# Reading an interface: a minibinder against a DUF4435 protein

An arginine stands on a helix of our target, offering a binder two kinds of chemistry at once: a positively charged tip and a long stalk that nonpolar side chains can lean on. The target is a DUF4435 domain-containing protein from Bacillota, and the site takes in that helix, the loops at either end of it and the protein's N-terminus.

Target sequence: MPVNITGRRLLLVEGKDELNFFEALLNRVGLLDPRTQIISVEGKDRFKTQLRALTLSTGFDNVNELAIIRDADRNPGASFESVASLLRENHLPTPEFANTFAHSGKPKVGVFIMPGNNEEGMLEDLCLKSQRDHPVMECVEAFIQCAASKTSELPRVLSKAKAHAFLSVMPVLVTSVGIGAKNGYWNFEHDCMANVVDFLRQFAANEL

The starting design is a minibinder of 68 residues: GSEERKALAKYLYELGKLMTQEEKNKVAQIFLGDDFTFDDPENLYDNFKFLLKIVLHKHYGFSEEEVN

Folding the sequences together gives this model.
């Protein structure tokens, strides 16, 4: 469902897991405040429609910062160019590279491509990297390898399967990666978070 | 009231299943600008329904519950 613009900084994310994850991450690094509004576009396939609708919505003229976070999936360059193309179609400042902000007009606009701008994957891959040294992770990998040896009907996206397997042995069972973030089950202190944290600091920077 | 608006929303969603891409584009252009078109045929209906939810909520005052 499209939302009314209530913030002066907009963070657009693909879905509810990302919304919950980034709310938790922003809170952890001290950047969550009432002027920041996180908006789920309810899937990557709705991004064109949602972005256009937002630019025409009441309150968009008051937005100072716009950040867009998209999964790389199989091709981080193509995912970035897809977002950049839509930004240009809407006459918005458009960064040349992921993890940077364009300051050529209002709002300043940045794009981050999950999990780390230049690699394949999605939110779940970043989450799994954050726990690669957790003692349970070798069990998660072994479980998936064992299942792969027994069937050809594994989920298409193994990172999602691994993330859920990891969550299934946490102290409180949670239904999603995003709620896992709110429960502290992903390690926001891990070095794999450095680029996304830097991006969020650029997004929320108080420029004089 | 509210039950009538929910029924109207559902009716419009069902009507959208019968519309061509050209018809959907014309409706979208009324609300999103003359240069807008849907360019993902696999997700055409989903995007059109999403547009209808936007229109009902923002232009006709339907609540989020009424459009969902």
């Amino acid at each position: 469902m499209p939302v009314n613009i209530t913030g002066r900084r907009l963070l657009l994310v693909e879905g509810k897991d990302e919304l919950n994850f980034f709310e938790a991450l922003l809170n952890r690094v001290g950047l969550l405040d009432p002027r920041t509004q996180i908006i789920s576009v309810e899937g990557k396939d709705r991004f064109k429609t949602q972005l256009r609708a937002l630019t025409l919505s009441t309150g968009f003229d008051n937005v100072n910062e716009l950040a867009i976070i998209r999964d790389a999936d199989r091709n981080p360059g193509a995912s970035f160019e897809s977002v950049a193309s839509l930004l240009r179609e809407n006459h918005l400042p458009t960064p040349e590279f992921a993890n940077t902000f364009a300051h050529s007009g209002k709002p300043k606009v940045g794009v981050f491509i999950m999990p780390g701008n230049n690699e394949e994957g999605m939110l779940e891959d970043l989450c799994l990297k954050s726990q690669r040294d957790h003692p349970v992770m070798e069990c998660v990998e072994a479980f998936i390898q064992c299942a792969a040896s027994k069937t050809s009907e594994l989920p298409r996206v193994l990172s999602k399967a691994k993330a859920h397997a990891f969550l299934s042995v946490m102290p409180v069972l949670v239904t999603s990666v995003g709620i896992g973030a709110k429960n502290g089950y992903w390690n926001f202190e891990h070095d794999c978070m450095a680029n996304v944290v830097d991006f969020l600091r650029q997004f929320a920077a108080n420029e004089l | 009231g509210s039950e009538e608006r929910k029924a109207l929303a559902k009716y419009l969603y069902e009507l959208g299943k019968l519309m061509t891409q050209e018809e959907k584009n014309k409706v979208a252009q009324i609300f999103l600008g003359d240069d807008f078109t849907f360019d993902d045929p696999e997700n055409l209906y989903d995007n059109f329904k999403f547009l209808l939810k936007i229109v009902l909520h923002k232009h006709y005052g339907f609540s989020e519950e009424e459009v969902n």

That arginine is target Arg52. In the starting complex, a binder loop runs past it and past target Lys48 and Asp45, while the binder's third helix reaches toward target Met1 and Pro2. Each variant is made from the best design so far, the incumbent, and judged against it. All structures and effects here come from computing and comparing predicted complexes, and none is measured.

## 1. Val67Ile

Binder Val67 sits in the C-terminal tail, where it rests against target Met1. The Val67Ile variant is predicted to bind the target about as well as the incumbent.

Isoleucine, larger by one carbon, keeps the contact with Met1 and also reaches target Pro2. That extra touch apparently counts for little, and the starting design stays in place.

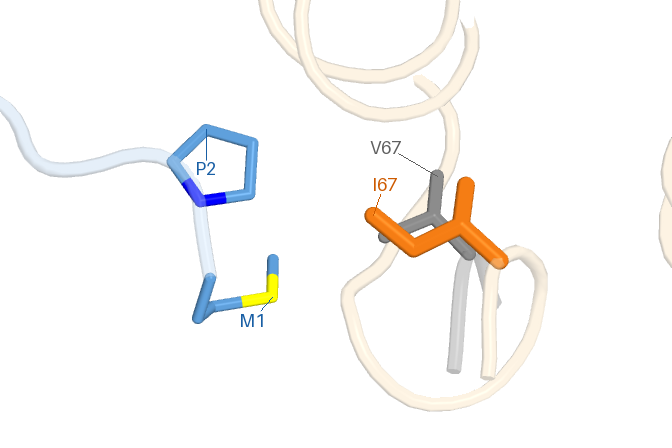
Val67Ile beside target Met1 and Pro2, with the old side chain in gray, the new one in orange and the target's residues in blue. These views use one predicted model apiece and draw its polar contacts as dashes; the discussion ignores those that don't recur across predictions.

## 2. Asp35Gln

Asp35, in the loop after the binder's second helix, forms a salt bridge with target Arg52. By the prediction, Asp35Gln is likely a large setback.

The variant has no reliable placement on the target, so there are no new contacts to read. Glutamine can make hydrogen bonds but is longer and uncharged, which suggests that the charge pairing with Arg52 helps to locate this loop. Asp35 stays.

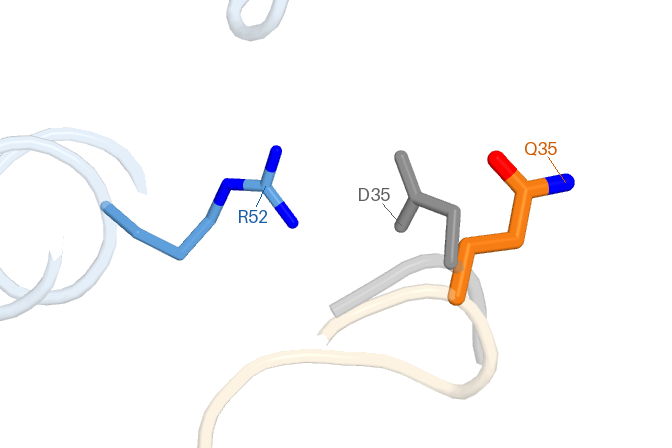
The binder's Asp35Gln substitution, shown with target Arg52.

## 3. Gly1Ser

Gly1 is the binder's first residue and makes no lasting contact with the target. Following Gly1Ser, the binder is expected to hold the target about as strongly as before.

Serine finds no steady partner either. A small change at a chain end away from the interface plausibly has little to act on, and it is not carried forward.

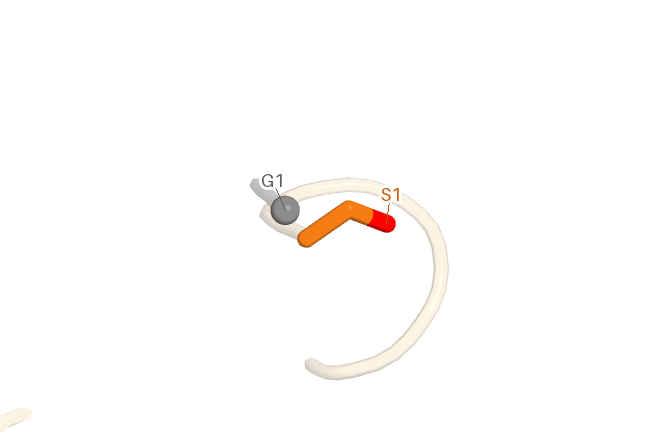
Gly1Ser on the binder, with no target residue near enough to be drawn.

## 4. His57Phe

His57, on the binder's third helix, lies against target Met1. In simulations of the complex, the His57Phe variant is predicted to bind more favorably than the incumbent.

The new ring sits against target Pro2 and Val3 instead. Both are nonpolar, so a hydrocarbon ring probably suits this stretch better than histidine, whose ring nitrogens prefer water or hydrogen-bonding partners. His57Phe is carried forward in the new incumbent.

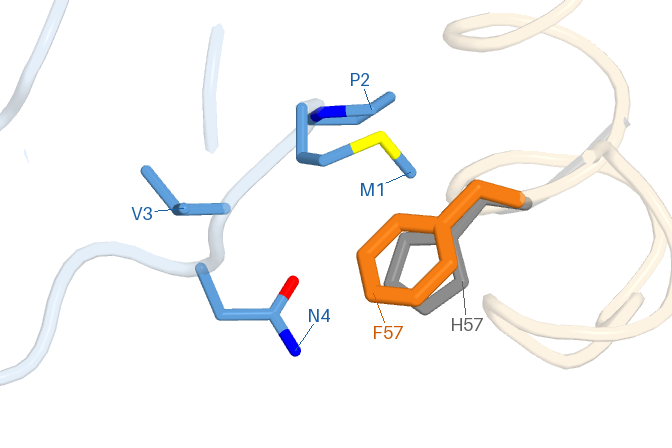
The binder's His57Phe substitution alongside target Met1, Pro2, Val3 and Asn4.

## 5. Ile54Trp

About one turn earlier on the same helix, binder Ile54 touches target Pro2 and Ala53 in the incumbent. The Ile54Trp variant binds the target better, according to the prediction.

Tryptophan keeps those contacts, extends to target Leu56 and forms a hydrogen bond with target Ser57. Its broad ring system carries an NH group, a combination that seems well matched to a nonpolar patch with a serine at its edge.

The surroundings adjust too. Binder Phe50 trades its contact with target Arg46 for one with Ala53, and binder Asn47 now lies against Arg46. Binder Lys58 moves its hydrogen bond from the backbone of target Val3 to that of Leu56, while binder Asp46 loses its salt bridge to Arg46. The gain may reflect this whole rearrangement. The incumbent now carries Ile54Trp + His57Phe.

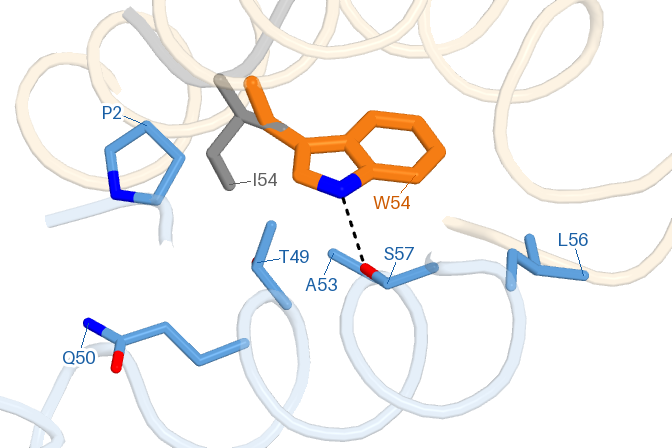
The binder's Ile54Trp substitution among target residues including Pro2, Ala53, Leu56 and Ser57.

## 6. Asp39Gly

Back in the binder's loop, Asp39 lies along target Lys48 and forms a salt bridge with it. Asp39Gly is likely a setback for predicted binding.

With no side chain, glycine only grazes Lys48. Elsewhere, binder Asn43 gains a hydrogen bond to target Asp45, and binder Asp46 settles against target Arg46 and recovers its salt bridge. These additions apparently fail to make up for the lost pairing with Lys48, and glycine may also loosen the loop. The incumbent keeps Asp39.

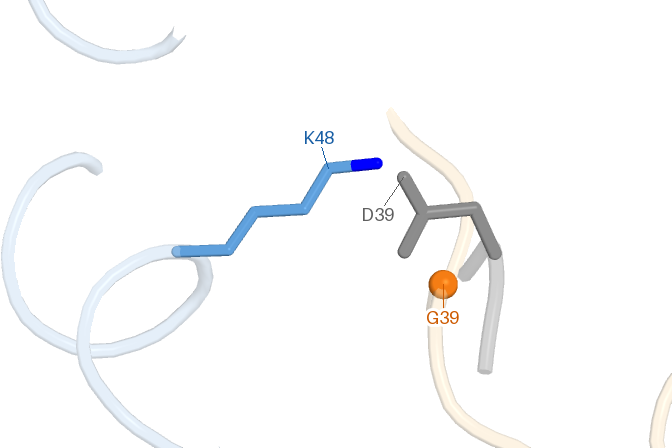
The binder's Asp39Gly substitution next to target Lys48.

## 7. Trp54Val

Binder Trp54 spans target Pro2, Ala53 and Leu56 and hydrogen-bonds to target Ser57. Following Trp54Val, the binder is predicted to bind far more weakly.

Valine still touches Pro2 and Ala53 but falls short of Leu56 and Ser57. Binder Phe50 loses Ala53, binder Lys58 exchanges the backbone of Leu56 for hydrogen bonds to target Ser57 and the Val3 backbone, and the salt bridge from binder Asp46 to target Arg46 returns. Isoleucine and valine both trail tryptophan, so being nonpolar seems insufficient here. Reach, the hydrogen bond or both probably matter, and Trp54 stays.

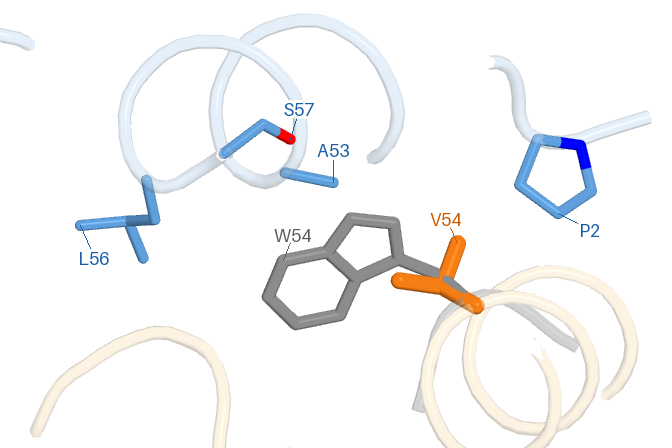
Trp54Val on the binder, with target Pro2, Ala53, Leu56 and Ser57.

## 8. Phe36Asp

Phe36 projects from the binder's loop and nestles among target Lys48, Thr49 and Arg52. In the modelled complex, the Phe36Asp variant binds much less favorably than the incumbent.

No trustworthy bound arrangement emerges. An acid might look like a natural partner for lysine and arginine, but the ring probably uses their hydrocarbon stalks, which a short, charged side chain would cover poorly. The substitution is dropped.

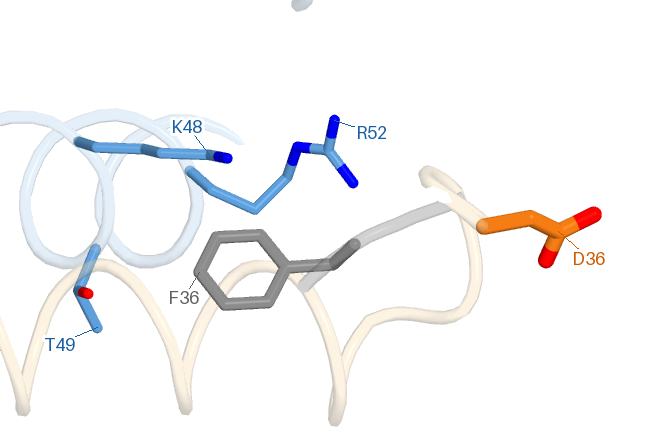
Phe36Asp laid onto the earlier design's pose, with target Lys48, Thr49 and Arg52.

## 9. Phe36Met

Methionine now replaces the same binder ring, the one that rests on target Lys48, Thr49 and Arg52. The Phe36Met variant is computed to bind the target far worse.

Again, the prediction cannot place the binder with confidence. Methionine is nonpolar and fairly large, so the charge of aspartate is unlikely to be the whole story at this position. A flexible chain may be a poor stand-in for a rigid, flat face. The incumbent is unchanged.

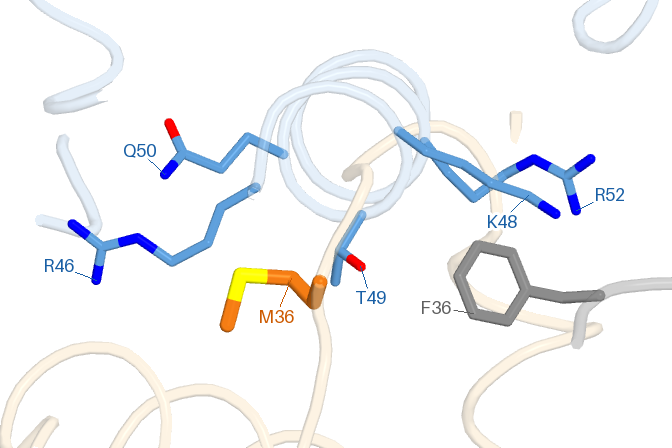
Phe36Met superimposed on the earlier design's pose, near target Arg46, Lys48, Thr49, Gln50 and Arg52.

## 10. Phe36Leu

Leucine puts a branched hydrocarbon where binder Phe36 meets target Lys48, Thr49 and Arg52. In the modelling, Phe36Leu comes out as a major step backward.

How this variant would sit on the target is left unresolved. With aspartate, methionine and leucine all faring badly, the simplest inference is that this spot needs the size and flatness of an aromatic ring. Phe36 is retained.

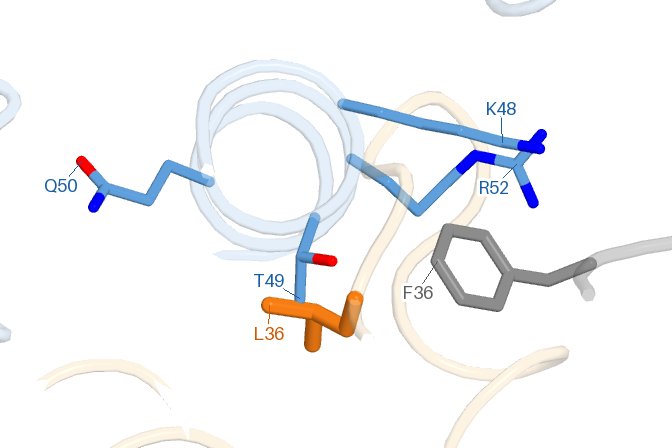
Phe36Leu placed on the earlier design's pose, with target Lys48, Thr49, Gln50 and Arg52.

## 11. Phe50Thr

Phe50, on the binder's third helix, contacts target Met1, Thr49, Gln50 and Ala53, linking the target's N-terminus to its helix. Following Phe50Thr, binding is expected to be much weaker.

The modelled complex is too uncertain to yield contacts. Threonine is small and partly polar, so it probably cannot fill the space between these parts of the target, and its branching close to the backbone is also less comfortable in a helix. Phe50 stays.

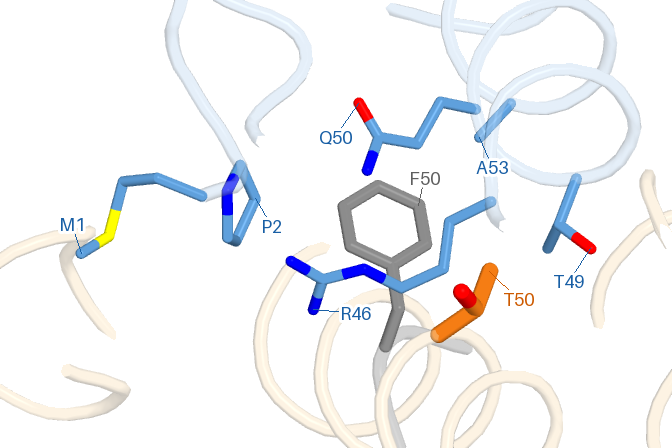
Phe50Thr laid onto the earlier design's pose, among target residues including Met1, Thr49, Gln50 and Ala53.

## 12. Asp39Ile

This substitution puts a nonpolar side chain in place of binder Asp39, which both touches target Lys48 and pairs with its charge. In simulations of the complex, the Asp39Ile variant is predicted to bind far less favorably than the incumbent.

The binder finds no convincing position. Glycine and isoleucine both remove the negative charge, and both lose ground. Isoleucine may cost more because it also brings greasy bulk close to the lysine's charged tip, though there is no dependable structure to confirm that. Asp39 remains.

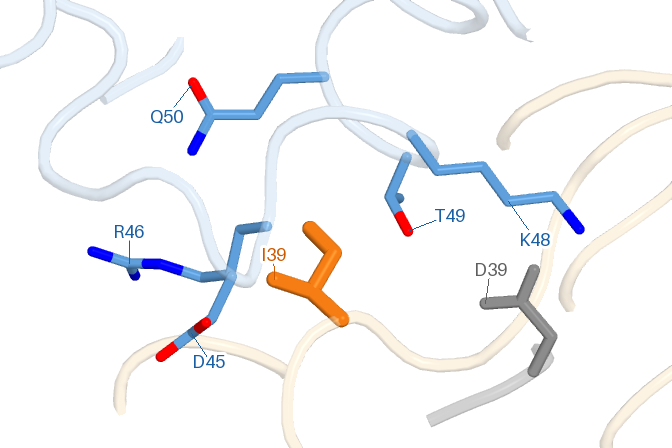
Asp39Ile overlaid on the earlier design's pose, with target Asp45, Arg46, Lys48, Thr49 and Gln50.

## 13. Phe50Glu

Glutamate takes the place of binder Phe50, amid target Met1, Thr49, Gln50 and Ala53. The Phe50Glu variant is predicted to bind the target much worse.

Its docking is uncertain, so any explanation rests on the incumbent's structure. Glutamate reaches farther than threonine, but would put a charge among uncharged side chains. Both replacements give up a broad nonpolar surface, which is probably what this position supplies. The incumbent stands.

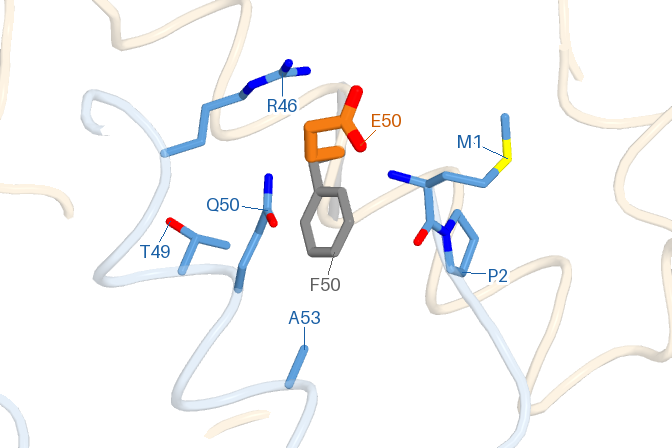
Phe50Glu set onto the earlier design's pose, with target residues including Met1, Thr49, Gln50 and Ala53.

## 14. Phe57Met

In the incumbent, binder Phe57 lies along target Pro2, Val3 and Asn4. Phe57Met is likely a severe setback for modelled binding.

The prediction settles on no dependable complex. Histidine offers a ring but is polar, while methionine is nonpolar but has no ring. Phenylalanine outperforms each in its own comparison, suggesting that the target's N-terminal stretch favors both properties together. Phe57 is kept.

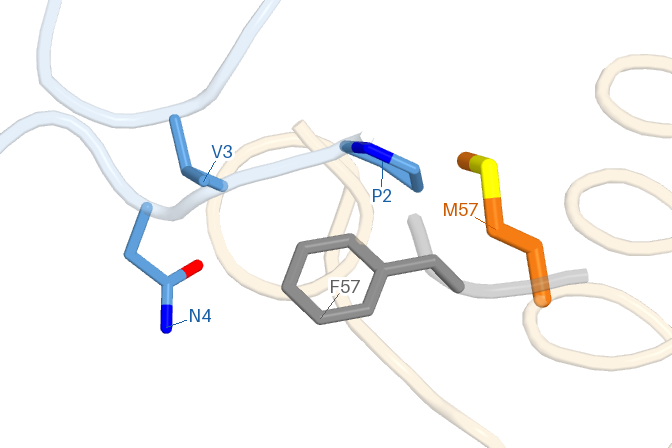
Phe57Met laid onto the earlier design's pose, beside target Pro2, Val3 and Asn4.

## 15. Asn43Arg

Binder Asn43, in the loop leading into the third helix, rests against target Asp45. Following Asn43Arg, the binder is predicted to bind the target more weakly.

Arginine keeps that contact and adds a salt bridge to Asp45, so the contacts do not explain the result. One possibility is that pinning down a long, well-hydrated side chain costs more than the pairing returns. Asn43 stays.

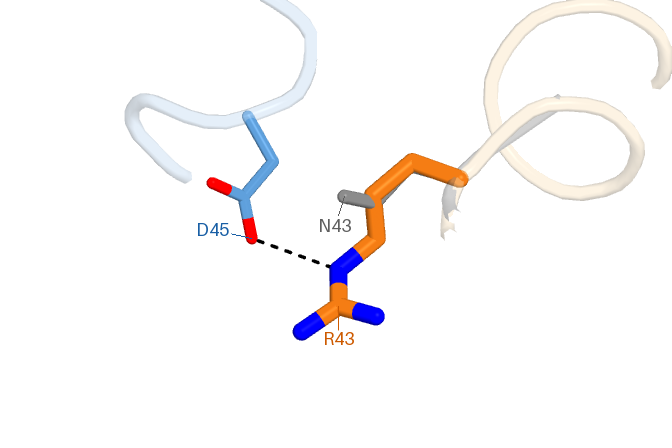
The binder's Asn43Arg substitution next to target Asp45.

## What this target wants from a binder

The best design overall is variant 5, carrying Ile54Trp + His57Phe. It is predicted to be far better than the starting design, and its interface is modelled with confidence.

Final sequence: GSEERKALAKYLYELGKLMTQEEKNKVAQIFLGDDFTFDDPENLYDNFKFLLKWVLFKHYGFSEEEVN

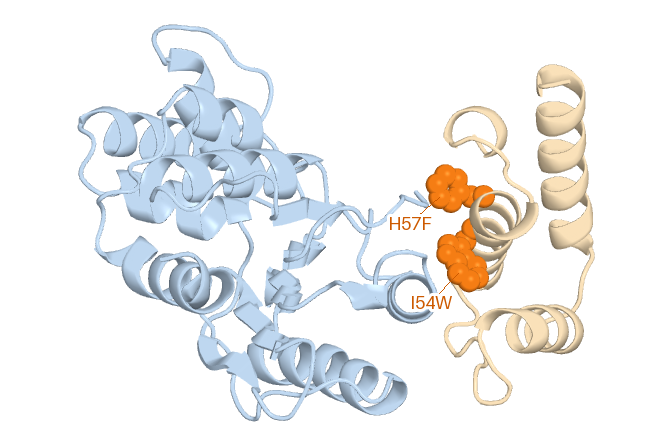
The whole final complex, with the target in pale blue, the binder in pale orange and the side chains from Ile54Trp + His57Phe as orange spheres.

On the binder's third helix, the predictions favor a row of large aromatic side chains. Phe50 sits between the target's N-terminus and helix, Trp54 reaches from target Pro2 to Leu56 and Ser57, and Phe57 covers target Pro2 through Asn4.

In the binder's loop, they favor a ring flanked by acids: Phe36 against target Lys48, Thr49 and Arg52, with binder Asp35 paired to Arg52 and binder Asp39 to Lys48. Binder Leu32, Thr37 and Asn47 add hydrogen bonds in the model, but their preferences are untested.

The predictions argue against replacing these rings with nonaromatic side chains, even greasy ones, and against removing either acid's charge. They also prefer asparagine to arginine at binder position 43, despite the salt bridge on offer, and are indifferent to the small changes tried near the binder's ends. What they favor is broad aromatic coverage of the target's helix and N-terminus, with negative charges placed to meet its Lys48 and Arg52.